# Mutating a nanobody against a VapC toxin

A methionine at the very start of the target chain marked this site, alongside loop residues and a helical surface bearing an isoleucine, a leucine and an asparagine. The target was a type II toxin-antitoxin system VapC family toxin from a Chloroflexia bacterium. All structures and outcomes here came from computation, and none from experiment.

Target sequence: MRTLLDTCVISEMKRSDANPLVRAAVAQRGQDNLFVSAISLGEIQIGISLLPAGRRRMELERWFPDVVKGYADHILPIDLDTALIWGNLSARPQFRGRHRLSVDLLIAATALNHGMSVMTRNTKDFADTGVMLIDPWQGID

Starting nanobody, numbered sequentially along the chain: QVQLQESGGGLVQPGGSLRLSCAASGSNSRMGNAGWYRQPPGKQREWVATINIFGKTFYADSVKGRFAISRDNAKNTVYLQMNDLKPEDTAVYYCNAFINNRESWGQGTQVTVSS

Structure prediction before any mutation:
């Protein structure tokens, strides 16, 4: 099944000590079925830009272009259809005025537009969006 | 229980057409996003086409312009119209859909394109 990886999964896969269940769940999908949102890549860039100059920042700055290159045309943009789905989600009473969820709702809207599942640890943040969720830390649901 | 049932497979000559159907059984079923995958002989299952809950369609490059996915919400059915079939389209075709917010797969239907 075609699967959109949330930011937390992308970050976990960088780690040398990545959770074996997460690594297995990602591998089971197959590379051709793995997608990322441009917004998730933007979140990673925020994290890098907030770091002070130093070894950790330089390590991430070397790593991040490889992630972008590795996903290539599997990086999904926020197009008009996604933005309109995001607007409809954001107007629902349970999401209205909750700015901290705006990124999660953009990821959900991307998955809904493309008919994909979302792989994430933060399944409660996607509740009531109508997107199918996979929590690889707890196994396949 | 809700199940997906594919139909419409068979043997055709190159250049021919087939229409696959995938119906959700059960009076309380509600089909969400739906799609078709295929498994060619000796290869892994690959994505073919998707139709989202808004009716927007997506296709693998190998089938663009030849295949058309559609849905009939009143019948809880998704279709795959396959035109200009080629030998490389030979595979078991699987329907995949979200039924009552759960992922479901059909049993598969064989499509064979042979001269």
């Amino acid at each position: 099944m075609r699967t959109l990886l949330d930011t937390c999964v992308i970050s976990e896969m960088k780690r040398s000590d990545a959770n074996p269940l997460v690594r297995a769940a990602v591998a089971q999908r197959g590379q051709d079925n793995l997608f990322v949102s441009a917004i998730s890549l933007g979140e990673i860039q925020i994290g890098i830009s907030l770091l002070p100059a130093g070894r950790r920042r330089m390590e991430l700055e070397r790593w991040f272009p490889d992630v972008v290159k590795g996903y290539a045309d599997h990086i999904l943009p926020i197009d008009l259809d996604t933005a309109l789905i995001w607007g409809n989600l954001s107007a629902r009473p349970q999401f209205r005025g909750r700015h901290r969820l705006s990124v999660d709702l953009l990821i959900a809207a991307t998955a809904l537009n493309h008919g994909m599942s979302v792989m994430t640890r933060n399944t409660k943040d996607f509740a009531d969006t109508g997107v199918m969720l996979i929590d690889p830390w707890q196994g396949i649901d | 229980q809700v199940q997906l049932q594919e139909s419409g497979g068979g043997l055709v000559q190159p250049g021919g057409s087939l229409r696959l159907s995938c119906a959700a059984s059960g009076s309380n079923s509600r089909m969400g996003n739906a799609g078709w995958y295929r498994q060619p002989p000796g290869k892994q299952r690959e994505w073919v086409a998707t139709i989202n809950i808004f009716g927007k369609t997506f296709y693998a490059d190998s089938v663009k312009g030849r295949f058309a996915i559609s849905r009939d919400n009143a019948k809880n059915t998704v279709y795959l119209q396959m035109n200009d079939l080629k030998p490389e389209d030979t595979a078991v075709y699987y329907c995949n859909a979200f039924i009552n917010n759960r992922e479901s797969w059909g049993q598969g239907t064989q499509v064979t394109v042979s001269s």

The nanobody's framework met the start of the target chain, with Tyr37 against target Met1 and Trp47 against target Arg2. In CDR2, Asn52, Lys56 and Phe58 surrounded target Asn113, while Phe54 rested on target Ile85. CDR1's Asn33 lay against target Gly115, and CDR3's Phe98 against target Met132.

## Round 1: lysine 56 to serine and glutamate 103 to threonine

With lysine 56 changed to serine and glutamate 103 to threonine, computed binding fell sharply. Lys56 had formed salt bridges with target Asp79 and Asp81 and a hydrogen bond to Asn113, while CDR3's Glu103 only grazed target Met1. No reliable pose emerged. Serine lacks lysine's charge and reach, but either mutation could have been responsible.

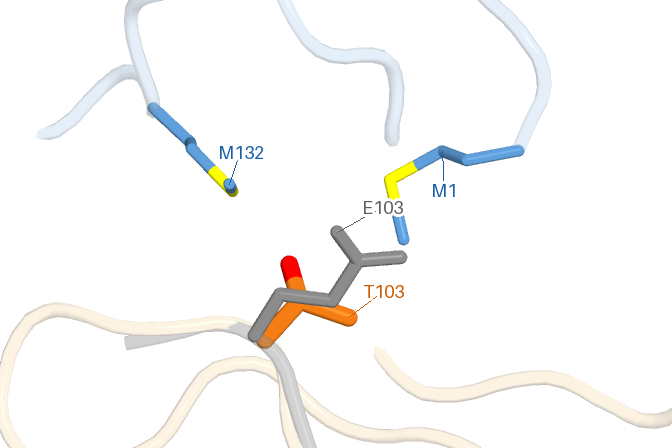
Glutamate 103 to threonine, overlaid on the earlier pose, with the old side chain gray, the new one orange and target Met1 and Met132 blue. The close-ups each come from a single predicted structure, whose polar contacts are dashed; a bond that most other predictions lack is treated as absent in the text.

## Round 2: asparagine 33 to valine

Mutating asparagine 33 to valine gave what was expected to be a much weaker binder. Asn33 had rested on target Gly115, and the variant could not be placed with confidence. A glycine surface is essentially backbone, which may leave little room for a branched, nonpolar neighbour.

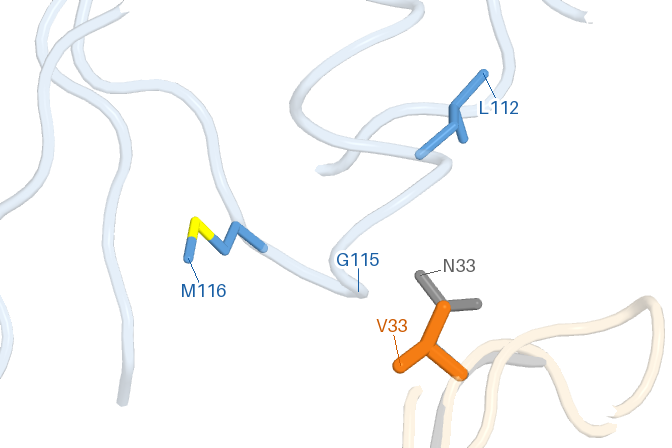
Asparagine 33 to valine, overlaid on the earlier pose, with target Leu112, Gly115 and Met116.

## Round 3: asparagine 96 to aspartate

Asparagine 96 to aspartate sent computed binding far down. This CDR3 residue had only brushed target Met1, yet the pose became uncertain. The two side chains have nearly the same shape, so the likely cost was a charge beside the hydrophobic methionine.

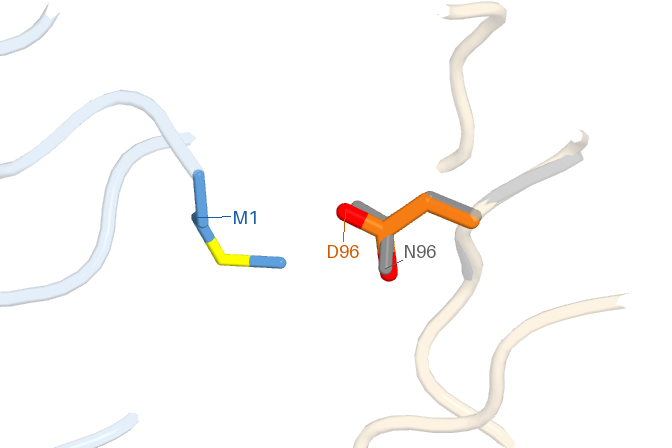
Asparagine 96 to aspartate, overlaid on the earlier pose, with target Met1.

## Round 4: threonine 50 to alanine

After threonine 50 became alanine, a much weaker binder was expected. CDR2's Thr50 had lightly touched target Arg2, His114 and Gly115, and no dependable pose remained without it. Such faint contacts hardly explained the loss.

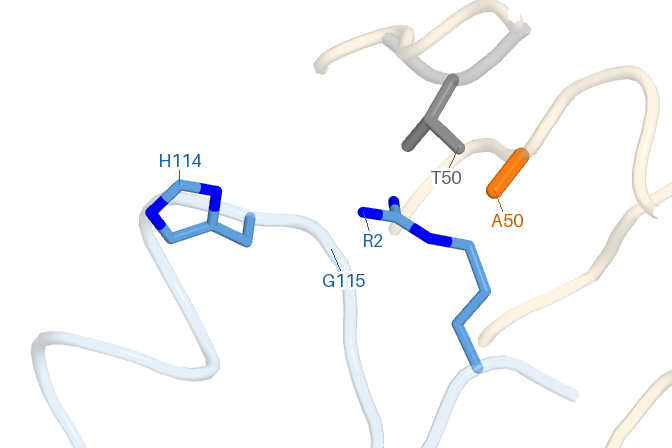
Threonine 50 to alanine, with target Arg2, His114 and Gly115.

## Round 5: glycine 55 to aspartate

Glycine 55 to aspartate raised computed binding greatly, and this variant became the best design so far. Neither side of the exchange made a steady target contact, so the effect was presumably indirect, perhaps through the shape of CDR2.

Elsewhere, the nanobody's Asn33 moved from target Gly115 to Met132, Tyr37 gained a hydrogen bond to the target's Met1 backbone, and Ile53 reached target Gly130. Asn52 lost its bond to target Asn113, and Lys56 its salt bridge with target Asp81. These trades did not obviously account for the gain.

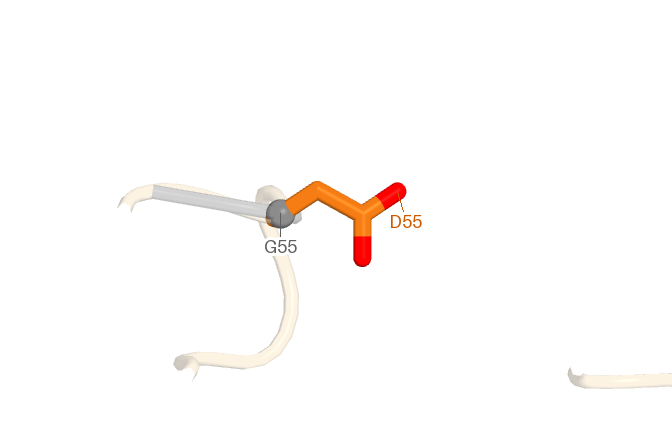
Glycine 55 to aspartate, with the old binder overlaid on the new pose and no target residue near enough to draw.

## Round 6: asparagine 52 to aspartate and asparagine 96 to phenylalanine

When asparagine 52 went to aspartate and asparagine 96 to phenylalanine, computed binding dropped steeply. Asn52 had skimmed target Leu112, and Asn96 had lain against target Met1. The variant had no trustworthy pose. The new charge, the added bulk or both may have fitted poorly.

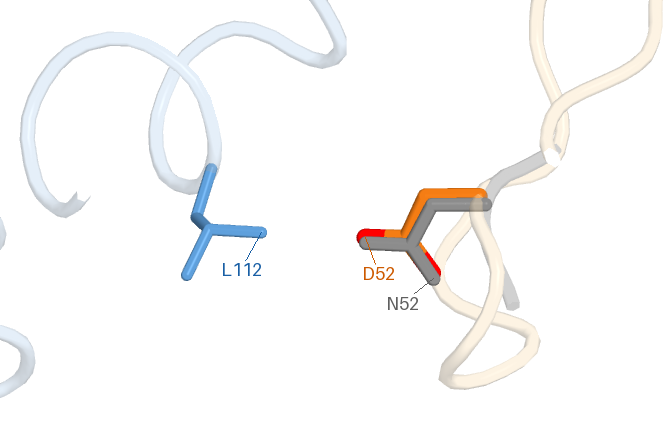
Asparagine 52 to aspartate, overlaid on the earlier pose, with target Leu112.

## Round 7: threonine 50 to histidine

Threonine 50 to histidine was expected to make a far weaker binder. Thr50 had just reached target Gly115, and histidine left the pose unresolved. Since both shrinking and enlarging it hurt, threonine may have filled a closely fitted space.

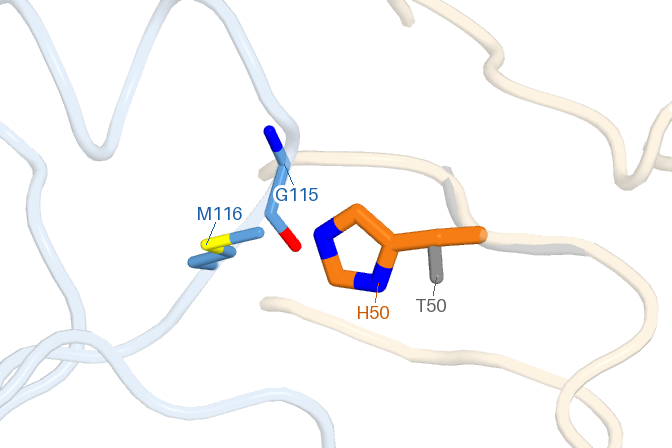
Threonine 50 to histidine, overlaid on the earlier pose, with target Gly115 and Met116.

## Round 8: lysine 56 to leucine

Computed binding went far down on mutating lysine 56 to leucine. Although Lys56 now only grazed target Asn113, no convincing pose survived its replacement. As round 1 had hinted, a positive charge near target Asp79 and Asp81 probably mattered, even without a steady salt bridge.

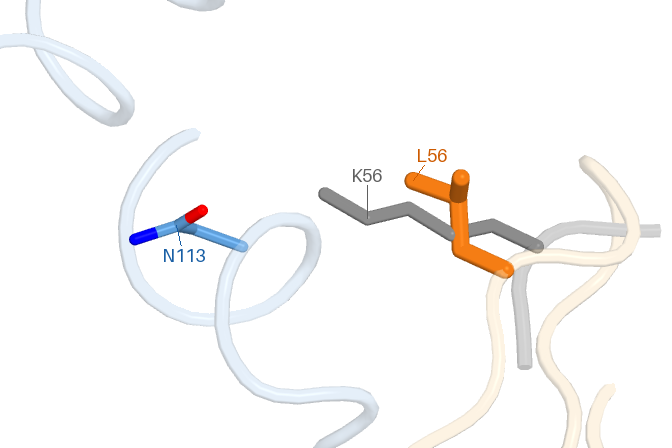
Lysine 56 to leucine, with target Asn113.

## Round 9: phenylalanine 98 to aspartate

With phenylalanine 98 mutated to aspartate, the nanobody was expected to be a stronger binder, and the mutation was kept alongside Asp55. The ring had touched target Met1, Ser117, Met132 and Ile134, whereas aspartate retained only Met132.

However, the nanobody's Asn33 returned from target Met132 to Gly115, and Asn52 gained hydrogen bonds to the backbone of target Leu112 and Asn113. Ile53 let go of target Gly130, and Phe58 of target Gly115. Removing the ring may have let the other loops seat better.

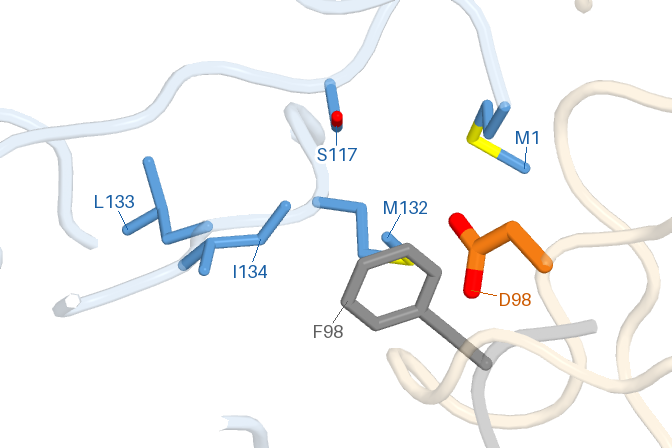
Phenylalanine 98 to aspartate, with target Met1, Ser117, Met132 and Ile134.

## Round 10: phenylalanine 54 to tyrosine

Phenylalanine 54 to tyrosine left computed binding about level, and it was not adopted. Both rings lay against target Ile85 and Leu112, a hydrophobic patch suited to an aromatic face. The added hydroxyl found no evident partner.

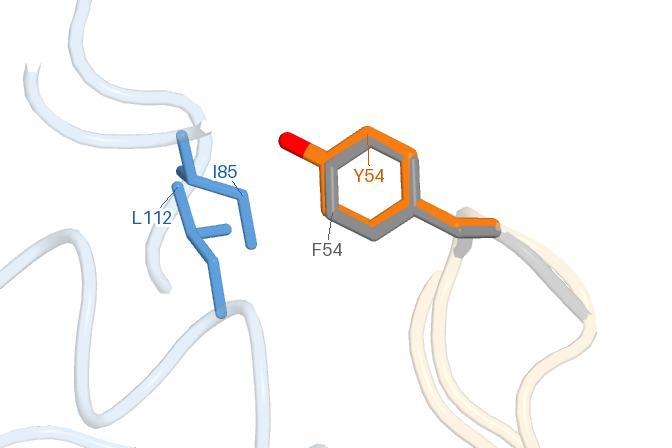
Phenylalanine 54 to tyrosine, with target Ile85 and Leu112.

## Round 11: asparagine 52 to threonine

Changing asparagine 52 to threonine lowered computed binding severely. Hydrogen bonds to the backbone of target Leu112 and Asn113 gave way to faint contacts from Leu112 through Gly115. Threonine was probably too short to stand in for the amide.

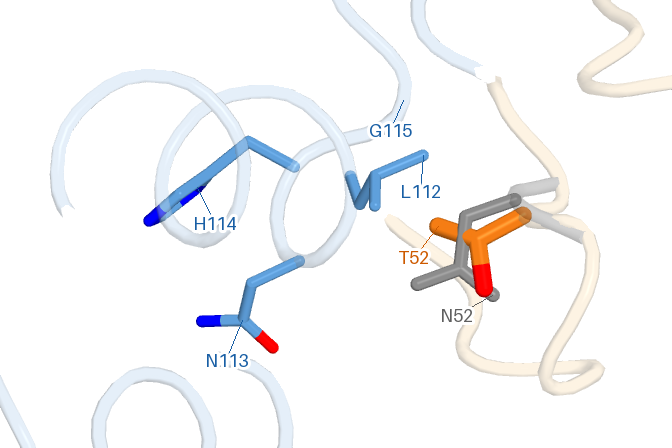
Asparagine 52 to threonine, with target Leu112, Asn113, His114 and Gly115.

## Round 12: asparagine 33 to alanine

Asparagine 33 to alanine produced a design expected to be a much weaker binder. Asn33 had packed against target Gly115 and hydrogen-bonded to its backbone. Now the pose shifted, and Ala33 paired backbone to backbone with target Gly130.

The nanobody's Phe54, Phe58 and Asn96 picked up target Asn88, Gly115 and Met132, respectively. That apparently could not offset the broken hydrogen bonds from Tyr37 to target Arg2 and Asn52 to target Asn113, or the loss of Lys56's salt bridge with target Asp81, which had re-formed since round 5.

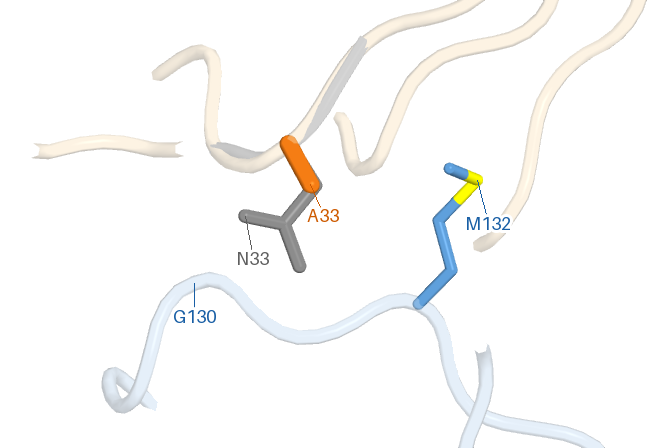
Asparagine 33 to alanine, with the old binder overlaid on the new pose beside target Gly130 and Met132.

## Round 13: asparagine 96 to glutamine

Computed binding went down with asparagine 96 to glutamine. Both amides rested on target Met1, but the nanobody's Glu103 lost its hydrogen bond to that residue's backbone, while Trp105 gained contact with it. The longer side chain may have disturbed the fit around the target's N-terminus.

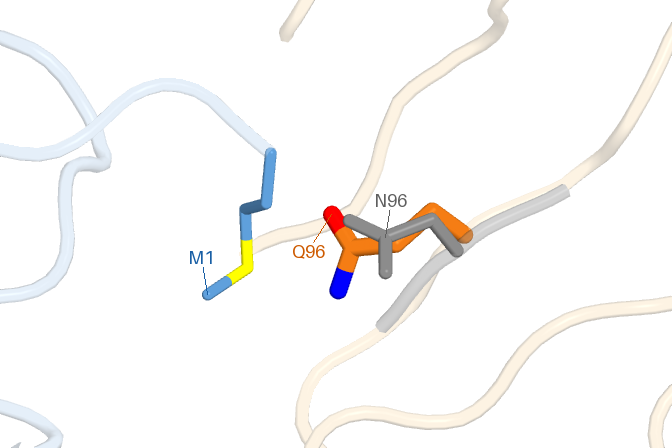
Asparagine 96 to glutamine, with target Met1.

## Round 14: asparagine 52 to threonine and phenylalanine 54 to tyrosine

Combining asparagine 52 to threonine with phenylalanine 54 to tyrosine gave an expected weaker binder. Thr52 settled against target His114 and Gly115 without asparagine's hydrogen bonds, and Tyr54 stayed on target Ile85 and Leu112. The loss was milder than with threonine alone, suggesting that tyrosine cushioned it.

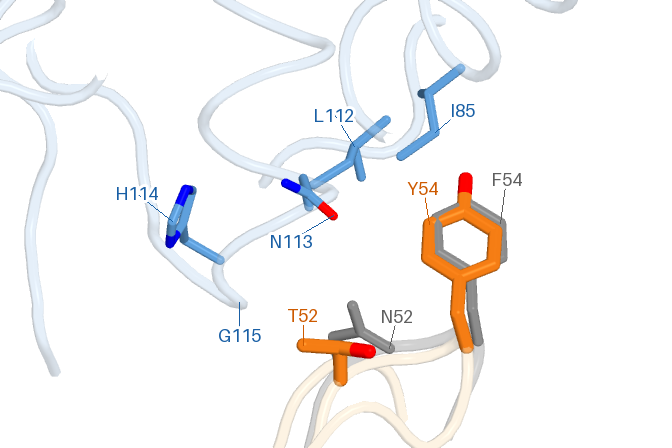
Asparagine 52 to threonine and phenylalanine 54 to tyrosine, with target Ile85 and Leu112 through Gly115.

## Round 15: asparagine 33 to leucine and asparagine 52 to threonine

Asparagine 33 to leucine, together with asparagine 52 to threonine, cut computed binding heavily. The amides that had bonded to the backbone of target Gly115, Leu112 and Asn113 were gone, and no credible pose was found. Threonine had already been costly alone, so leucine's share was unclear.

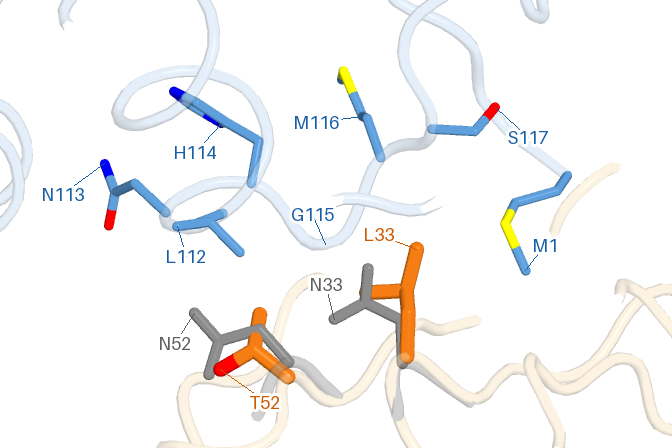
Asparagine 33 to leucine and asparagine 52 to threonine, overlaid on the earlier pose, with target Met1 and Leu112 through Ser117.

## Round 16: asparagine 33 to alanine and phenylalanine 54 to tyrosine

Pairing asparagine 33 to alanine with phenylalanine 54 to tyrosine pushed computed binding up, and both were carried forward. Ala33 stayed against target Gly115, though without the hydrogen bond, and Tyr54 kept target Ile85 but left Leu112. The nanobody's Asn52 lost its bond to target Leu112 and packed against Asn113.

Separately, alanine had been very costly and tyrosine neutral, so the gain belonged to the pair. Tyrosine may have steadied the pose, although the contacts did not show how.

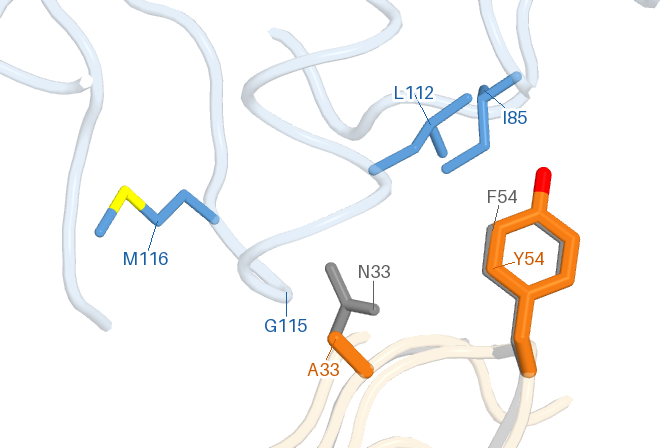
Asparagine 33 to alanine and phenylalanine 54 to tyrosine, with target Ile85, Leu112, Gly115 and Met116.

## Round 17: glutamate 103 to lysine

Glutamate 103 to lysine was expected to yield a far weaker binder. Glu103 had formed a salt bridge with target Arg29, bonded to the Met1 backbone and touched Met132. Lysine instead bonded to the backbone of target Gly115, plausibly repelled by the arginine. The nanobody's Thr50, Lys56 and Asn96 lost their holds on target Gly115, Asn113 and Met1, respectively, while Trp105 reached Met1.

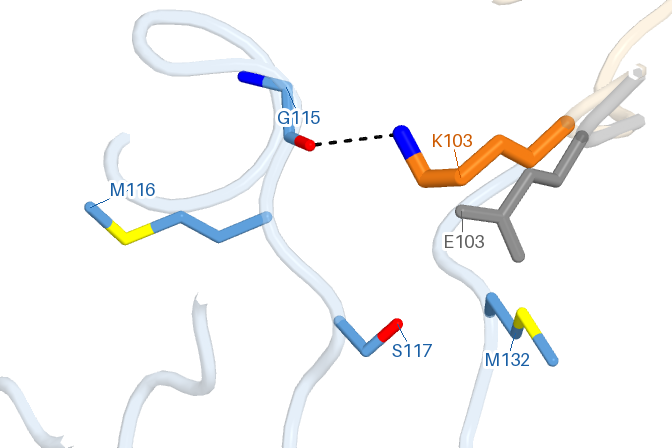
Glutamate 103 to lysine, with the old binder overlaid on the new pose beside target Gly115, Met116, Ser117 and Met132.

## What this target wants from a binder

The best design came from round 16 and carried Ala33, Tyr54, Asp55 and Asp98. It had a confidently predicted interface and was expected to be a much stronger binder than the starting nanobody.

Final nanobody: QVQLQESGGGLVQPGGSLRLSCAASGSNSRMGAAGWYRQPPGKQREWVATINIYDKTFYADSVKGRFAISRDNAKNTVYLQMNDLKPEDTAVYYCNADINNRESWGQGTQVTVSS

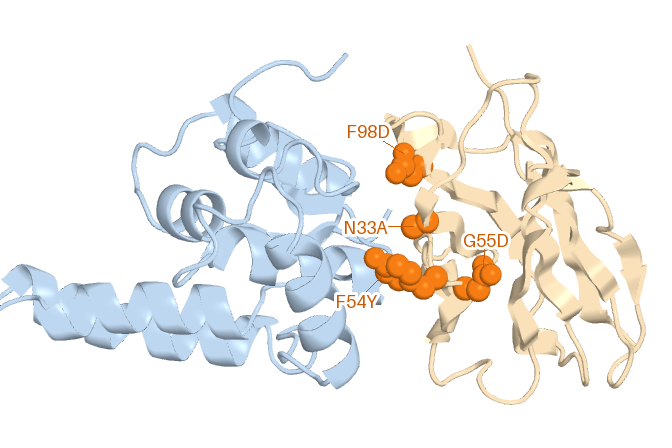
The final complex, with the target pale blue, the binder pale orange and the mutated side chains as orange spheres.

The predictions favored complementary charges, with nanobody Lys56 facing target Asp81 and Glu103 facing target Arg29. Against target Asn113 through Gly115, they favored an amide at 52 to bond with backbone, threonine at 50, and alanine at 33 provided that tyrosine at 54 covered target Ile85. Aspartate was preferred to glycine at 55 and to phenylalanine at 98, probably for indirect reasons. Around target Met1, position 96 did best as asparagine. The nanobody's Tyr37 and Trp47 held the start of the target chain and Phe58 covered target Asn113 and His114, though none was varied.

The predictions argued against removing the charge at 56, reversing it at 103, resizing 50, shortening 52, placing a branched hydrophobic residue at 33, or adding charge or length at 96. They also cautioned against judging a position by its contacts alone, since lightly touching residues were often hard to replace.